# Substitutions in a nanobody against a Bacteroidota sorting domain protein

The target is a secretion system C-terminal sorting domain-containing protein from Bacteroidota.

Target sequence: MLASLSSVYAQNQTNNSQGEKGTLPVMFDSVRANVKNDLVQIGWCNLTEREVKYYMIERSANGTDFTPIYQQPPSRNLDDKASYTYIDSRPATGPNFYRIKVAITNGRMITSRILRAEMDFSNTGFTLYPNPVTGDECIISLASEWKGKYTLEVVNSSGLRIQQVMLSNQGNGISQAISLPAGTRPGIYVVRIKGGEYTASQLLVKK

Starting nanobody, numbered sequentially along the chain: EVQLVESGGGLVQAGGSLRLSCVASGIDISPDSIAWYRQPPGNERDWVATIQFEFINYADSVKGRFTVSRDNAKNTLYLQMNSLEPEDTATYYCWDGRKGIWGQGTLVTVSS

This is the structural model for those sequences.
């Protein structure tokens, strides 16, 4: 039976282990995707880990067209259990599909089952991350439903605006870094977004 | 096109401390995908620690002794290593998971 090129890329086969008792360089114990704080926490645990070159996390909006978003080297490659966590900071509203691909040093690829995480940003409207922020930079994310042009303002505890940023969302969502001015003191700040059909605010803790 | 450069390695007595730096050039250090690894002499690389935004994870062998931090203004990742043991002797590397690149490494030797 002839194998197609698509079956080589899409299938986790044990053909390379012929003559071995079903042993794989990576045997997944668990893979999972959980929504936390409007982010997706992806985790996987292996029963074995040997000859791994890297793990690749891929994401899809439709379950078929995957794009790599993160690459992780193996922790030890000692043919023992290994556990990993990654946080996707830019999931789309609605369904997000994930899989873990494992690149083996001999060129083989092993692929996990597909994971699904359903994102609903309606509760928050927008997100700030990290919060608390210890440096001078955080990322603002707007859901795709927040189509249009928006003004973001950062206001200190005295009501003084210390930063203003214009945002433009064409309907695909925004994930954009914002920088606090040099010399911004630790404290609690209000981040306000106004424009289009939406207005919202959140507290930002600067440490 | 992009590079990570580690520095701060050297010889230290057991119980001592060192601070390693990883400076990125050609890219900004990613706020959500950078890590430290180490390669002991004659062994494969071992994971040490990962920083993803405010979430930091450590290998069990270094918890409580090593601290990762990041200075985005200097485009630098740090590894503070305290209470060093001879088993910590290794070449230390930084890793950027978005770009899939390693640094050149910096050697740490811990004498008994």
């Amino acid at each position: 039976m002839l194998a197609s090129l698509s079956s080589v890329y899409a299938q986790n086969q044990t053909n390379n282990s012929q003559g071995e008792k079903g042993t794989l360089p990576v045997m997944f114990d668990s893979v999972r995707a959980n929504v936390k704080n409007d982010l997706v926490q992806i985790g996987w645990c292996n029963l074995t880990e040997r000859e791994v070159k890297y793990y690749m996390i891929e994401r899809s909006a439709n379950g078929t067209d995957f794009t790599p978003i993160y690459q992780q080297p193996p922790s030890r490659n000692l043919d023992d259990k290994a556990s990993y966590t990654y946080i996707d900071s830019r999931p789309a509203t609605g369904p997000n599909f994930y899989r873990i691909k494992v690149a083996i040093t001999n060129g083989r690829m092993i692929t996990s089952r597909i994971l699904r995480a359903e994102m609903d940003f309606s509760n928050t409207g927008f997100t700030l991350y990290p919060n608390p922020v210890t440096g001078d930079e955080c990322i603002i994310s707007l859901a795709s439903e927040w189509k249009g042009k928006y003004t973001l303002e950062v206001v200190n505890s005295s009501g003084l605006r210390i930063q203003q940023v214009m945002l433009s969302n064409q309907g695909n969502g925004i994930s954009q870094a914002i920088s606090l001015p040099a010399g911004t003191r630790p404290g609690i700040y209000v981040v306000r977004i106004k424009g289009g059909e939406y207005t919202a605010s959140q507290l930002l803790v600067k440490k | 096109e992009v590079q990570l450069v580690e520095s701060g390695g050297g010889l230290v007595q057991a119980g001592g401390s060192l601070r390693l730096s990883c400076v990125a050039s050609g890219i900004d250090i990613s706020p959500d995908s950078i890590a430290w690894y180490r390669q002991p002499p004659g062994n494969e690389r071992d994971w040490v620690a990962t920083i993803q935004f405010e979430f930091i994870n450590y290998a069990d062998s270094v918890k409580g002794r090593f601290t990762v931090s990041r200075d985005n203004a200097k485009n630098t990742l740090y590894l503070q290593m305290n209470s060093l043991e001879p088993e910590d002797t290794a070449t230390y590397y930084c890793w950027d998971g978005r770009k899939g690149i390693w640094g050149q490494g910096t050697l740490v030797t811990v004498s008994s």

Nothing here is measured in a laboratory: every structure is computed, and every effect is judged from a predicted interface.

## Step 1: Phe52, Ile55 and Asn100

The binder's Gln52 hydrogen-bonds to the backbone of target Thr85 and rests against target Tyr86. Its Phe55 lies on target Ile87, and its Gly100 grazes target Gln71. Is the binder improved by phenylalanine in place of Gln52, isoleucine in place of Phe55 and asparagine in place of Gly100?

It appears not; predicted binding is far worse, and the start remains our reference, the best design so far. No reliable pose emerges, so contacts cannot tell us which substitution matters.

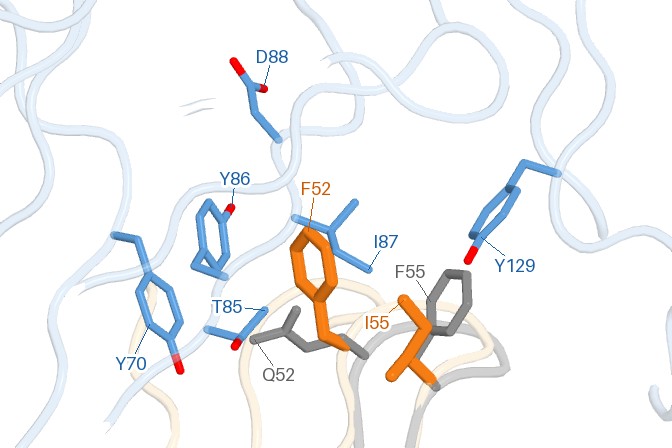
Phe52 and Ile55 overlaid on the earlier pose near target Thr85, Tyr86 and Ile87, with old side chains gray, new ones orange and target residues blue. These views use one predicted model apiece and draw its polar contacts as dashes; the description keeps to bonds found in a majority of the models.

## Step 2: Glu33

The binder's Ser33, in CDR1, sits against target Tyr70. Does glutamate in place of Ser33 make a worse binder?

Yes, it is predicted to be far worse, with no dependable pose. A long, charged side chain probably fits poorly beside that ring.

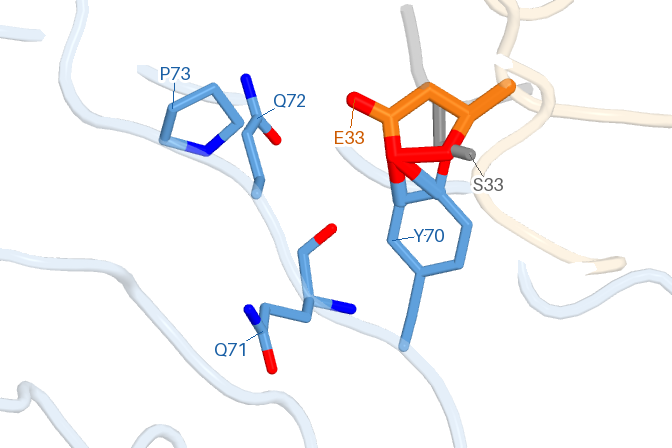
Glutamate in place of Ser33, near target Tyr70 and Gln71.

## Step 3: Met52, Arg55 and Leu95

The binder's Gln52 and Phe55 cover target Thr85 to Ile87, while its Trp95 meets target Gln71 and Pro73, hydrogen-bonding to the former's backbone. How would it fare with methionine in place of Gln52, arginine in place of Phe55 and leucine in place of Trp95?

Likely far worse than the reference. The variant cannot be placed confidently, perhaps because two rings and two hydrogen-bonding groups go at once.

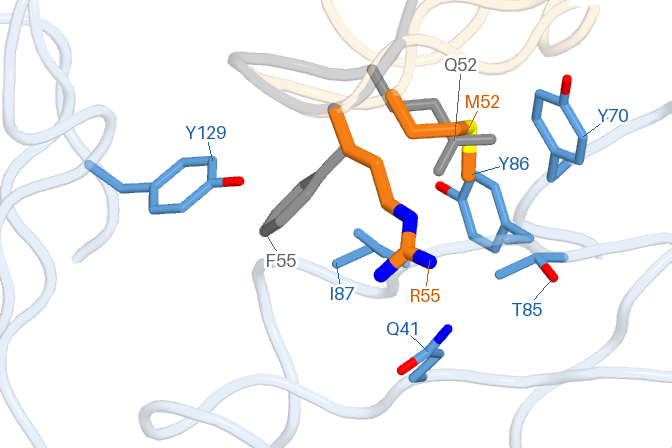
Met52 and Arg55 overlaid on the earlier pose, near target Thr85, Tyr86 and Ile87.

## Step 4: Tyr53, Ala54 and Trp55

In the binder's CDR2, Phe53 contacts target Ser89, Tyr129 and Ile139, Glu54 brushes target Tyr129 and Pro130, and Phe55 covers target Ile87. Take tyrosine in place of Phe53, alanine in place of Glu54 and tryptophan in place of Phe55. Is it true that binding stays about equal?

No, the variant is predicted to bind better and becomes the reference. In a shifted pose, Tyr53 meets target Ser89, Trp55 lies on target Ile87 and Ala54 has no lasting contact. A broader ring or the lost charge might help, but neither is tested alone.

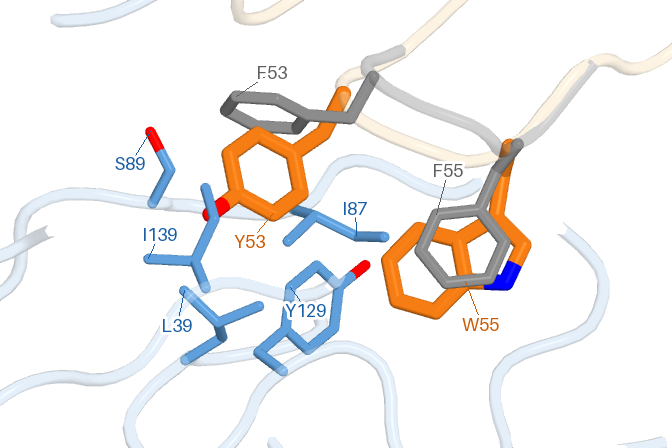
Tyr53 and Trp55 near target Ile87 and Ser89, with the old binder overlaid on the new pose.

## Step 5: Trp32

The binder's Asp32 has no consistent partner on the target. Would you call tryptophan in place of Asp32 affinity-enhancing, affinity-reducing or neutral?

Neutral, by prediction, so the reference stands. Trp32 only skims target Arg90, apparently too lightly to matter.

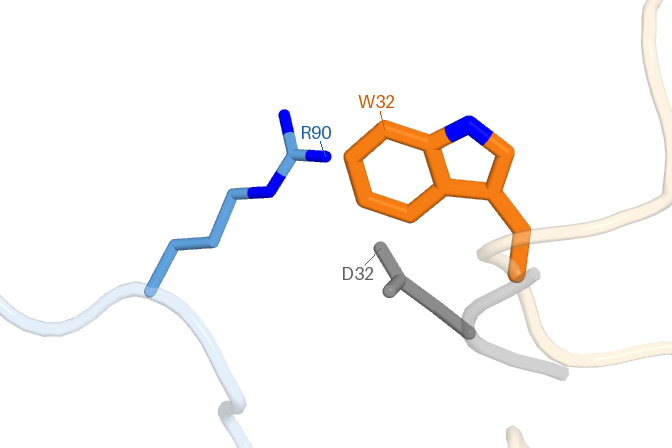
Trp32 near target Arg90, with the old binder overlaid on the new pose.

## Step 6: Leu32, Gly33 and Tyr55

The binder's Ser33 now both touches and hydrogen-bonds to target Tyr70, Trp55 rests on target Ile87, and Asp32 remains unengaged. Is the binder improved by leucine in place of Asp32, glycine in place of Ser33 and tyrosine in place of Trp55?

It appears not; modelled binding falls sharply, and the pose is uncertain. Glycine may loosen the loop and give up the contact with target Tyr70, though its share is unknown.

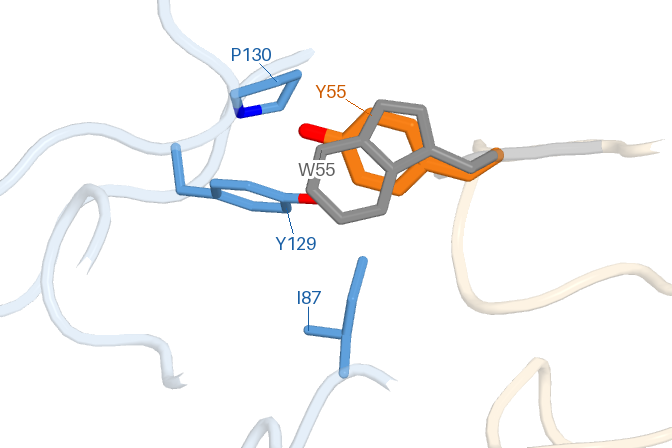
Tyr55 overlaid on the earlier pose, near target Ile87 and Tyr129.

## Step 7: Ala32, Gln53 and Arg55

The binder's Tyr53 and Trp55 meet target Ser89 and Ile87 respectively, while Asp32 stays clear. Is binding worse with alanine in place of Asp32, glutamine in place of Tyr53 and arginine in place of Trp55?

Yes, far worse in the prediction, which offers no trustworthy pose. Flexible polar chains may be poor substitutes for rings on this partly hydrophobic surface.

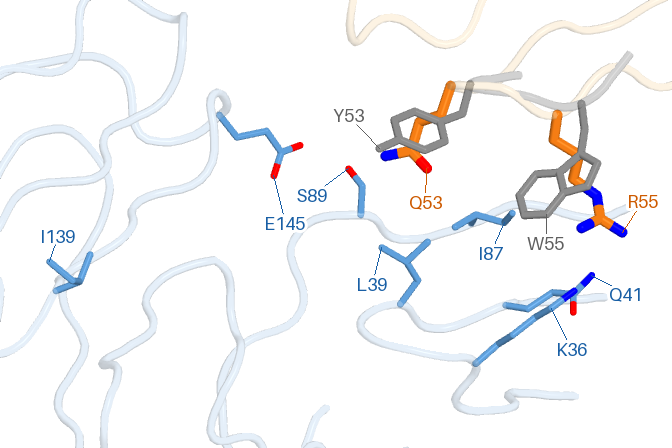
Gln53 and Arg55 near target Leu39, Ile87 and Ser89.

## Step 8: Asp52, Phe53 and Phe55

The binder's Gln52, Tyr53 and Trp55 lean on target Tyr86, Ser89 and Ile87 respectively. Were it to carry aspartate in place of Gln52 and phenylalanine in place of both Tyr53 and Trp55, how would it fare?

Likely far worse, with no settled pose. Both phenylalanines occur in the starting design, so suspicion falls on the short, charged aspartate, although this step does not isolate it.

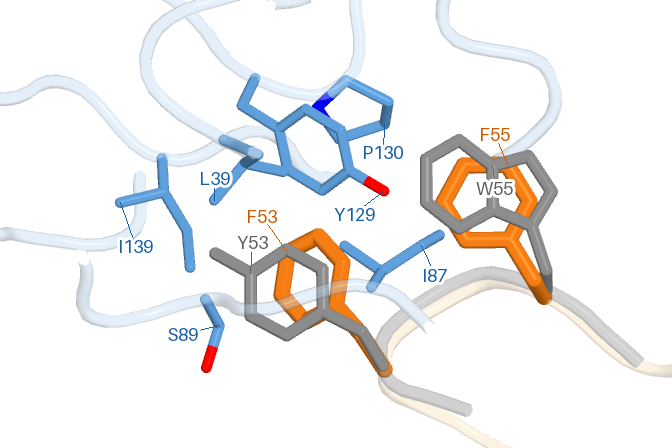
Phe53 and Phe55 overlaid on the earlier pose, near target Ile87, Ser89 and Ile139.

## Step 9: Ala33

Alanine in place of the binder's Ser33 removes the hydroxyl from a residue that touches and hydrogen-bonds to target Tyr70. Is it true that variant and reference bind about equally?

No, the variant is expected to bind better and becomes the reference. The pose adjusts, and Ala33 nestles against both Tyr70 and Tyr86 of the target. A methyl group seems to suit these rings better than a hydroxyl, which is costly to strip of water.

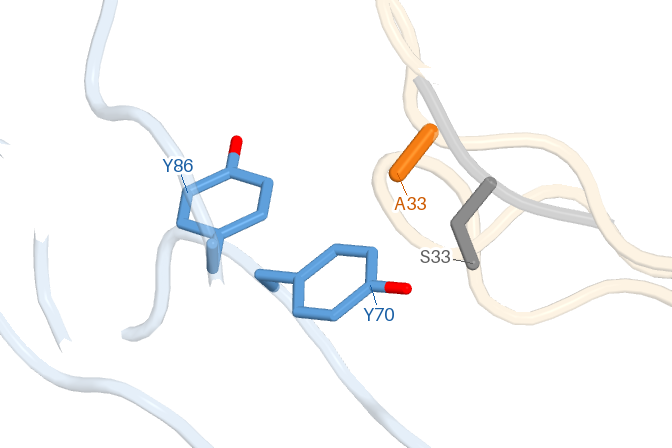
Alanine in place of Ser33, beside target Tyr70 and Tyr86.

## Step 10: Ile52, Met53 and Gln97

The binder's Gln52 now lies along target Tyr86 and Ile87, hydrogen-bonding to the latter's backbone. Its Tyr53 contacts target Ile87, Ser89, Tyr129 and Ile139, with a hydrogen bond to the serine. Its Gly97 shares a backbone hydrogen bond with target Gln71. Do isoleucine in place of Gln52, methionine in place of Tyr53 and glutamine in place of Gly97 enhance affinity, reduce it or leave it alone?

They greatly reduce predicted affinity, leaving no credible pose. Disturbing three hydrogen-bonded positions together is a plausible cause.

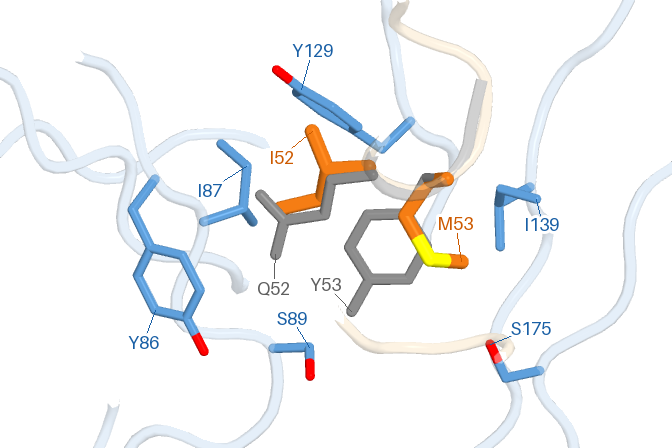
Ile52 and Met53 overlaid on the earlier pose, near target Tyr86, Ile87 and Ser89.

## Step 11: Val33

The binder's Ala33 touches target Tyr70 and Tyr86. Is the design improved by valine in place of Ala33?

It appears not; predicted binding worsens. Valine reaches the same tyrosines, but the pose moves, suggesting that its branched side chain is too bulky here.

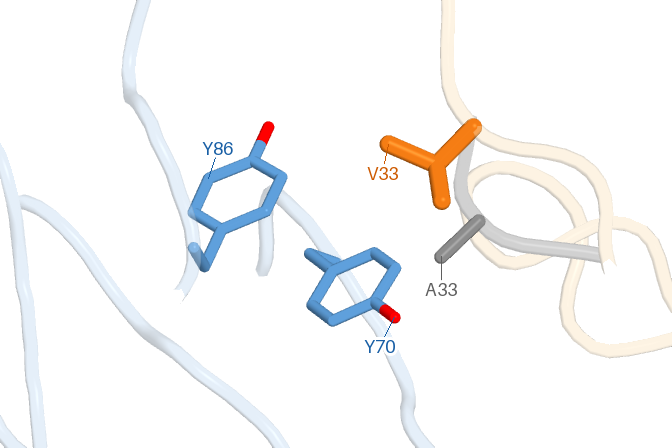
Valine in place of Ala33, beside target Tyr70 and Tyr86.

## Step 12: Val52, His53 and Leu97

The binder's Gln52, Tyr53 and Gly97 hydrogen-bond to target Ile87, Ser89 and Gln71 respectively. Is binding worse with valine in place of Gln52, histidine in place of Tyr53 and leucine in place of Gly97?

Yes, computed binding is much worse, and the pose is unresolved. Valine lacks glutamine's amide and leucine may crowd the paired backbones, but their effects cannot be separated.

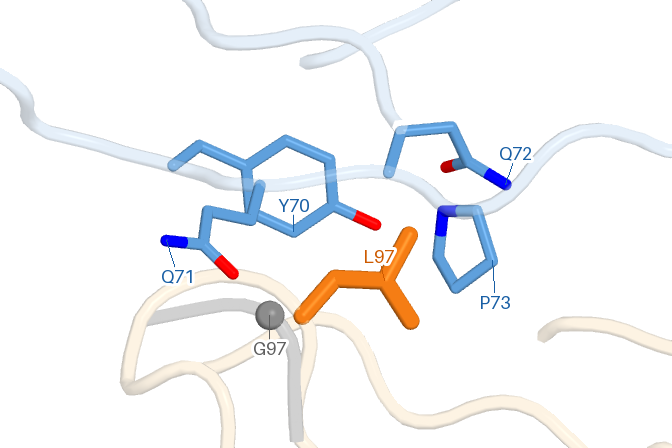
Leu97 overlaid on the earlier pose, near target Tyr70 and Gln71.

## Step 13: Ser97

The binder's Gly97, in CDR3, pairs backbone to backbone with target Gln71. How would the design fare with just serine in place of Gly97?

Likely far worse than the reference. The pose shifts, Ser97 presses on target Tyr70, and binder positions 95 and 97 both lose their hydrogen bonds to target Gln71. New contacts, from binder Asp46 to target Arg76 and binder Trp95 to target Gln72, do not compensate. Even a small side chain seems to disrupt the backbone pairing.

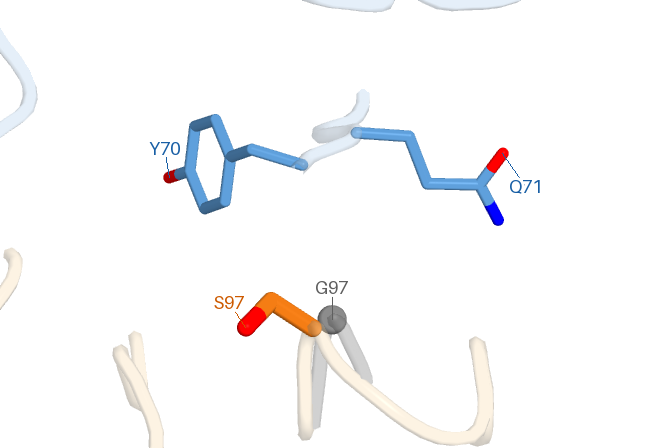
Ser97 near target Tyr70 and Gln71, with the old binder overlaid on the new pose.

## Step 14: Trp52

The binder's Gln52 rests on target Tyr86 and Ile87 and hydrogen-bonds to that strand's backbone. Is it true that tryptophan in place of Gln52 leaves binding about equal?

No, predicted binding is far worse, and no convincing pose is found. The rigid ring probably cannot reproduce the slender amide's fit and hydrogen bond.

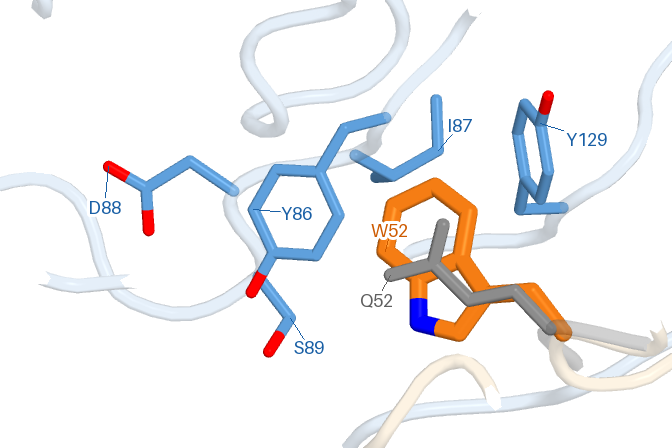
Trp52 overlaid on the earlier pose, near target Tyr86 and Ile87.

## Step 15: Lys55, Ser97 and Asn100

The binder's Trp55 now only brushes target Thr85 and Tyr129, while Gly97 hydrogen-bonds to target Gln71 and Gly100 grazes it. Is the combination of lysine in place of Trp55, serine in place of Gly97 and asparagine in place of Gly100 affinity-enhancing, affinity-reducing or neutral?

Strongly affinity-reducing, by prediction, with no reliable pose. Ser97 alone is damaging and could account for this, so we learn little about the other two.

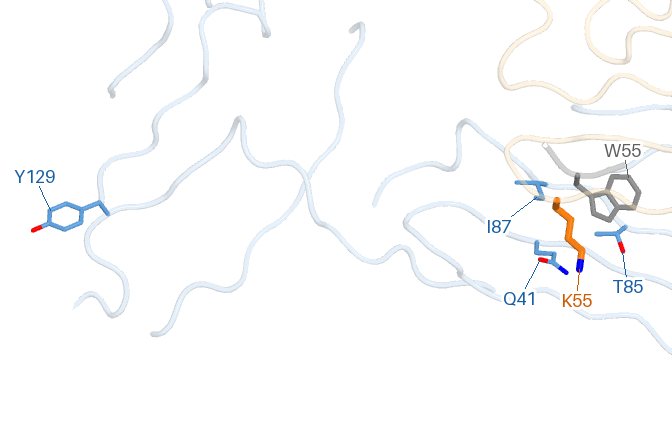
Lysine in place of Trp55, near target Thr85, Ile87 and Tyr129.

## Step 16: Ile31, Phe53 and Leu55

The binder's Pro31 has no steady partner, and Trp55 skims target Thr85 and Tyr129. Its Tyr53 hydrogen-bonds to target Ser89 amid target Ile87, Tyr129 and Ile139. Is the binder improved by isoleucine in place of Pro31, phenylalanine in place of Tyr53 and leucine in place of Trp55?

It appears so; predicted binding improves, and all three enter the reference. Ile31 reaches target Gln176. Phe53 keeps target Ile87, Ser89 and Ile139 without the hydrogen bond, and Leu55 lightly touches target Gln41, Thr85 and Ile87. The added CDR1 contact may contribute, but the credit belongs to the set.

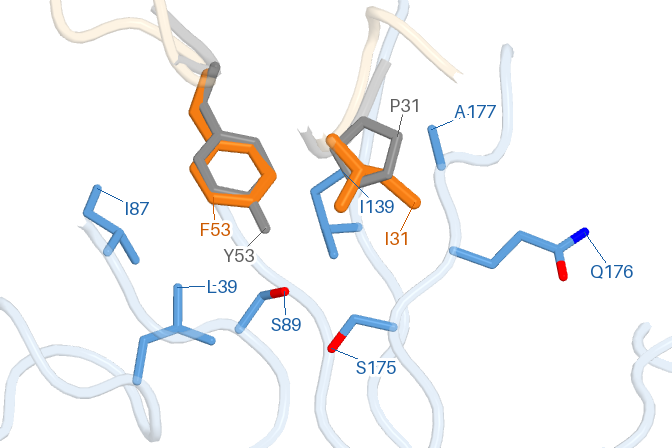
Ile31 and Phe53 near target Ile87, Ile139 and Gln176, with the old binder overlaid on the new pose.

## Step 17: Asp30

The binder's Ser30 makes glancing contact with target Glu137, Ile139 and Ala177. Does aspartate in place of Ser30 make a worse binder?

No, it is predicted to be about equivalent, and the reference keeps serine. Asp30 holds no lasting contact. Binder Arg70 loses its salt bridge to target Glu137 while binder Phe53 gains contact with target Leu39, changes that may offset each other.

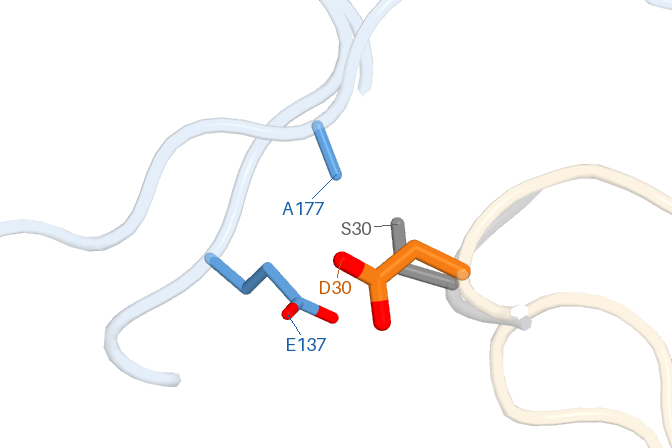
Aspartate in place of Ser30, near target Glu137 and Ala177.

## What does this target want from a binder?

The best design is that of step 16, which differs from the start by Ile31, Ala33, Ala54 and Leu55. It is predicted to bind far better than the start, with moderate confidence in the modelled interface.

Final sequence: EVQLVESGGGLVQAGGSLRLSCVASGIDISIDAIAWYRQPPGNERDWVATIQFALINYADSVKGRFTVSRDNAKNTLYLQMNSLEPEDTATYYCWDGRKGIWGQGTLVTVSS

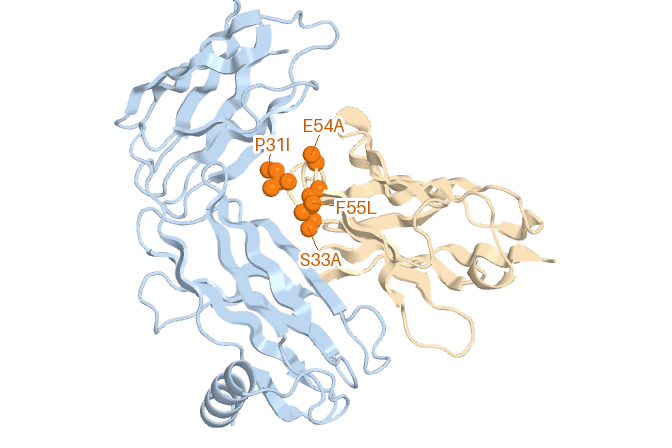
The final complex, with the target pale blue, the binder pale orange and side chains that differ from the start as orange spheres.

The predictions favor a binder that follows the target's backbone from Gln71 to Asn77. Binder Gly97 and Trp95 hydrogen-bond to target Gln71, and the binder's aromatic Tyr37, Trp95 and Trp102 gather around target Pro73. Binder Trp47, Asp46 and Glu44 meet target Ser75, Arg76 and Asn77 respectively, while elsewhere binder Arg70 and Asn72 engage target Glu137. These framework contacts are never varied, so their importance is inferred from the structure alone.

Among the binder positions that are varied, the predictions favor glycine at 97, a small nonpolar alanine at 33 against the target's two tyrosines, and glutamine at 52 to hydrogen-bond to the target's strand. Less directly, since the evidence comes from combined substitutions, they favor phenylalanine or tyrosine at 53, a hydrophobic residue at 55 and isoleucine at 31. Positions 30 and 32 appear tolerant of the single substitutions tried.

They argue against glutamate or valine at 33, against adding a side chain at 97, and against replacing Gln52, since every variant lacking it is predicted to bind far worse.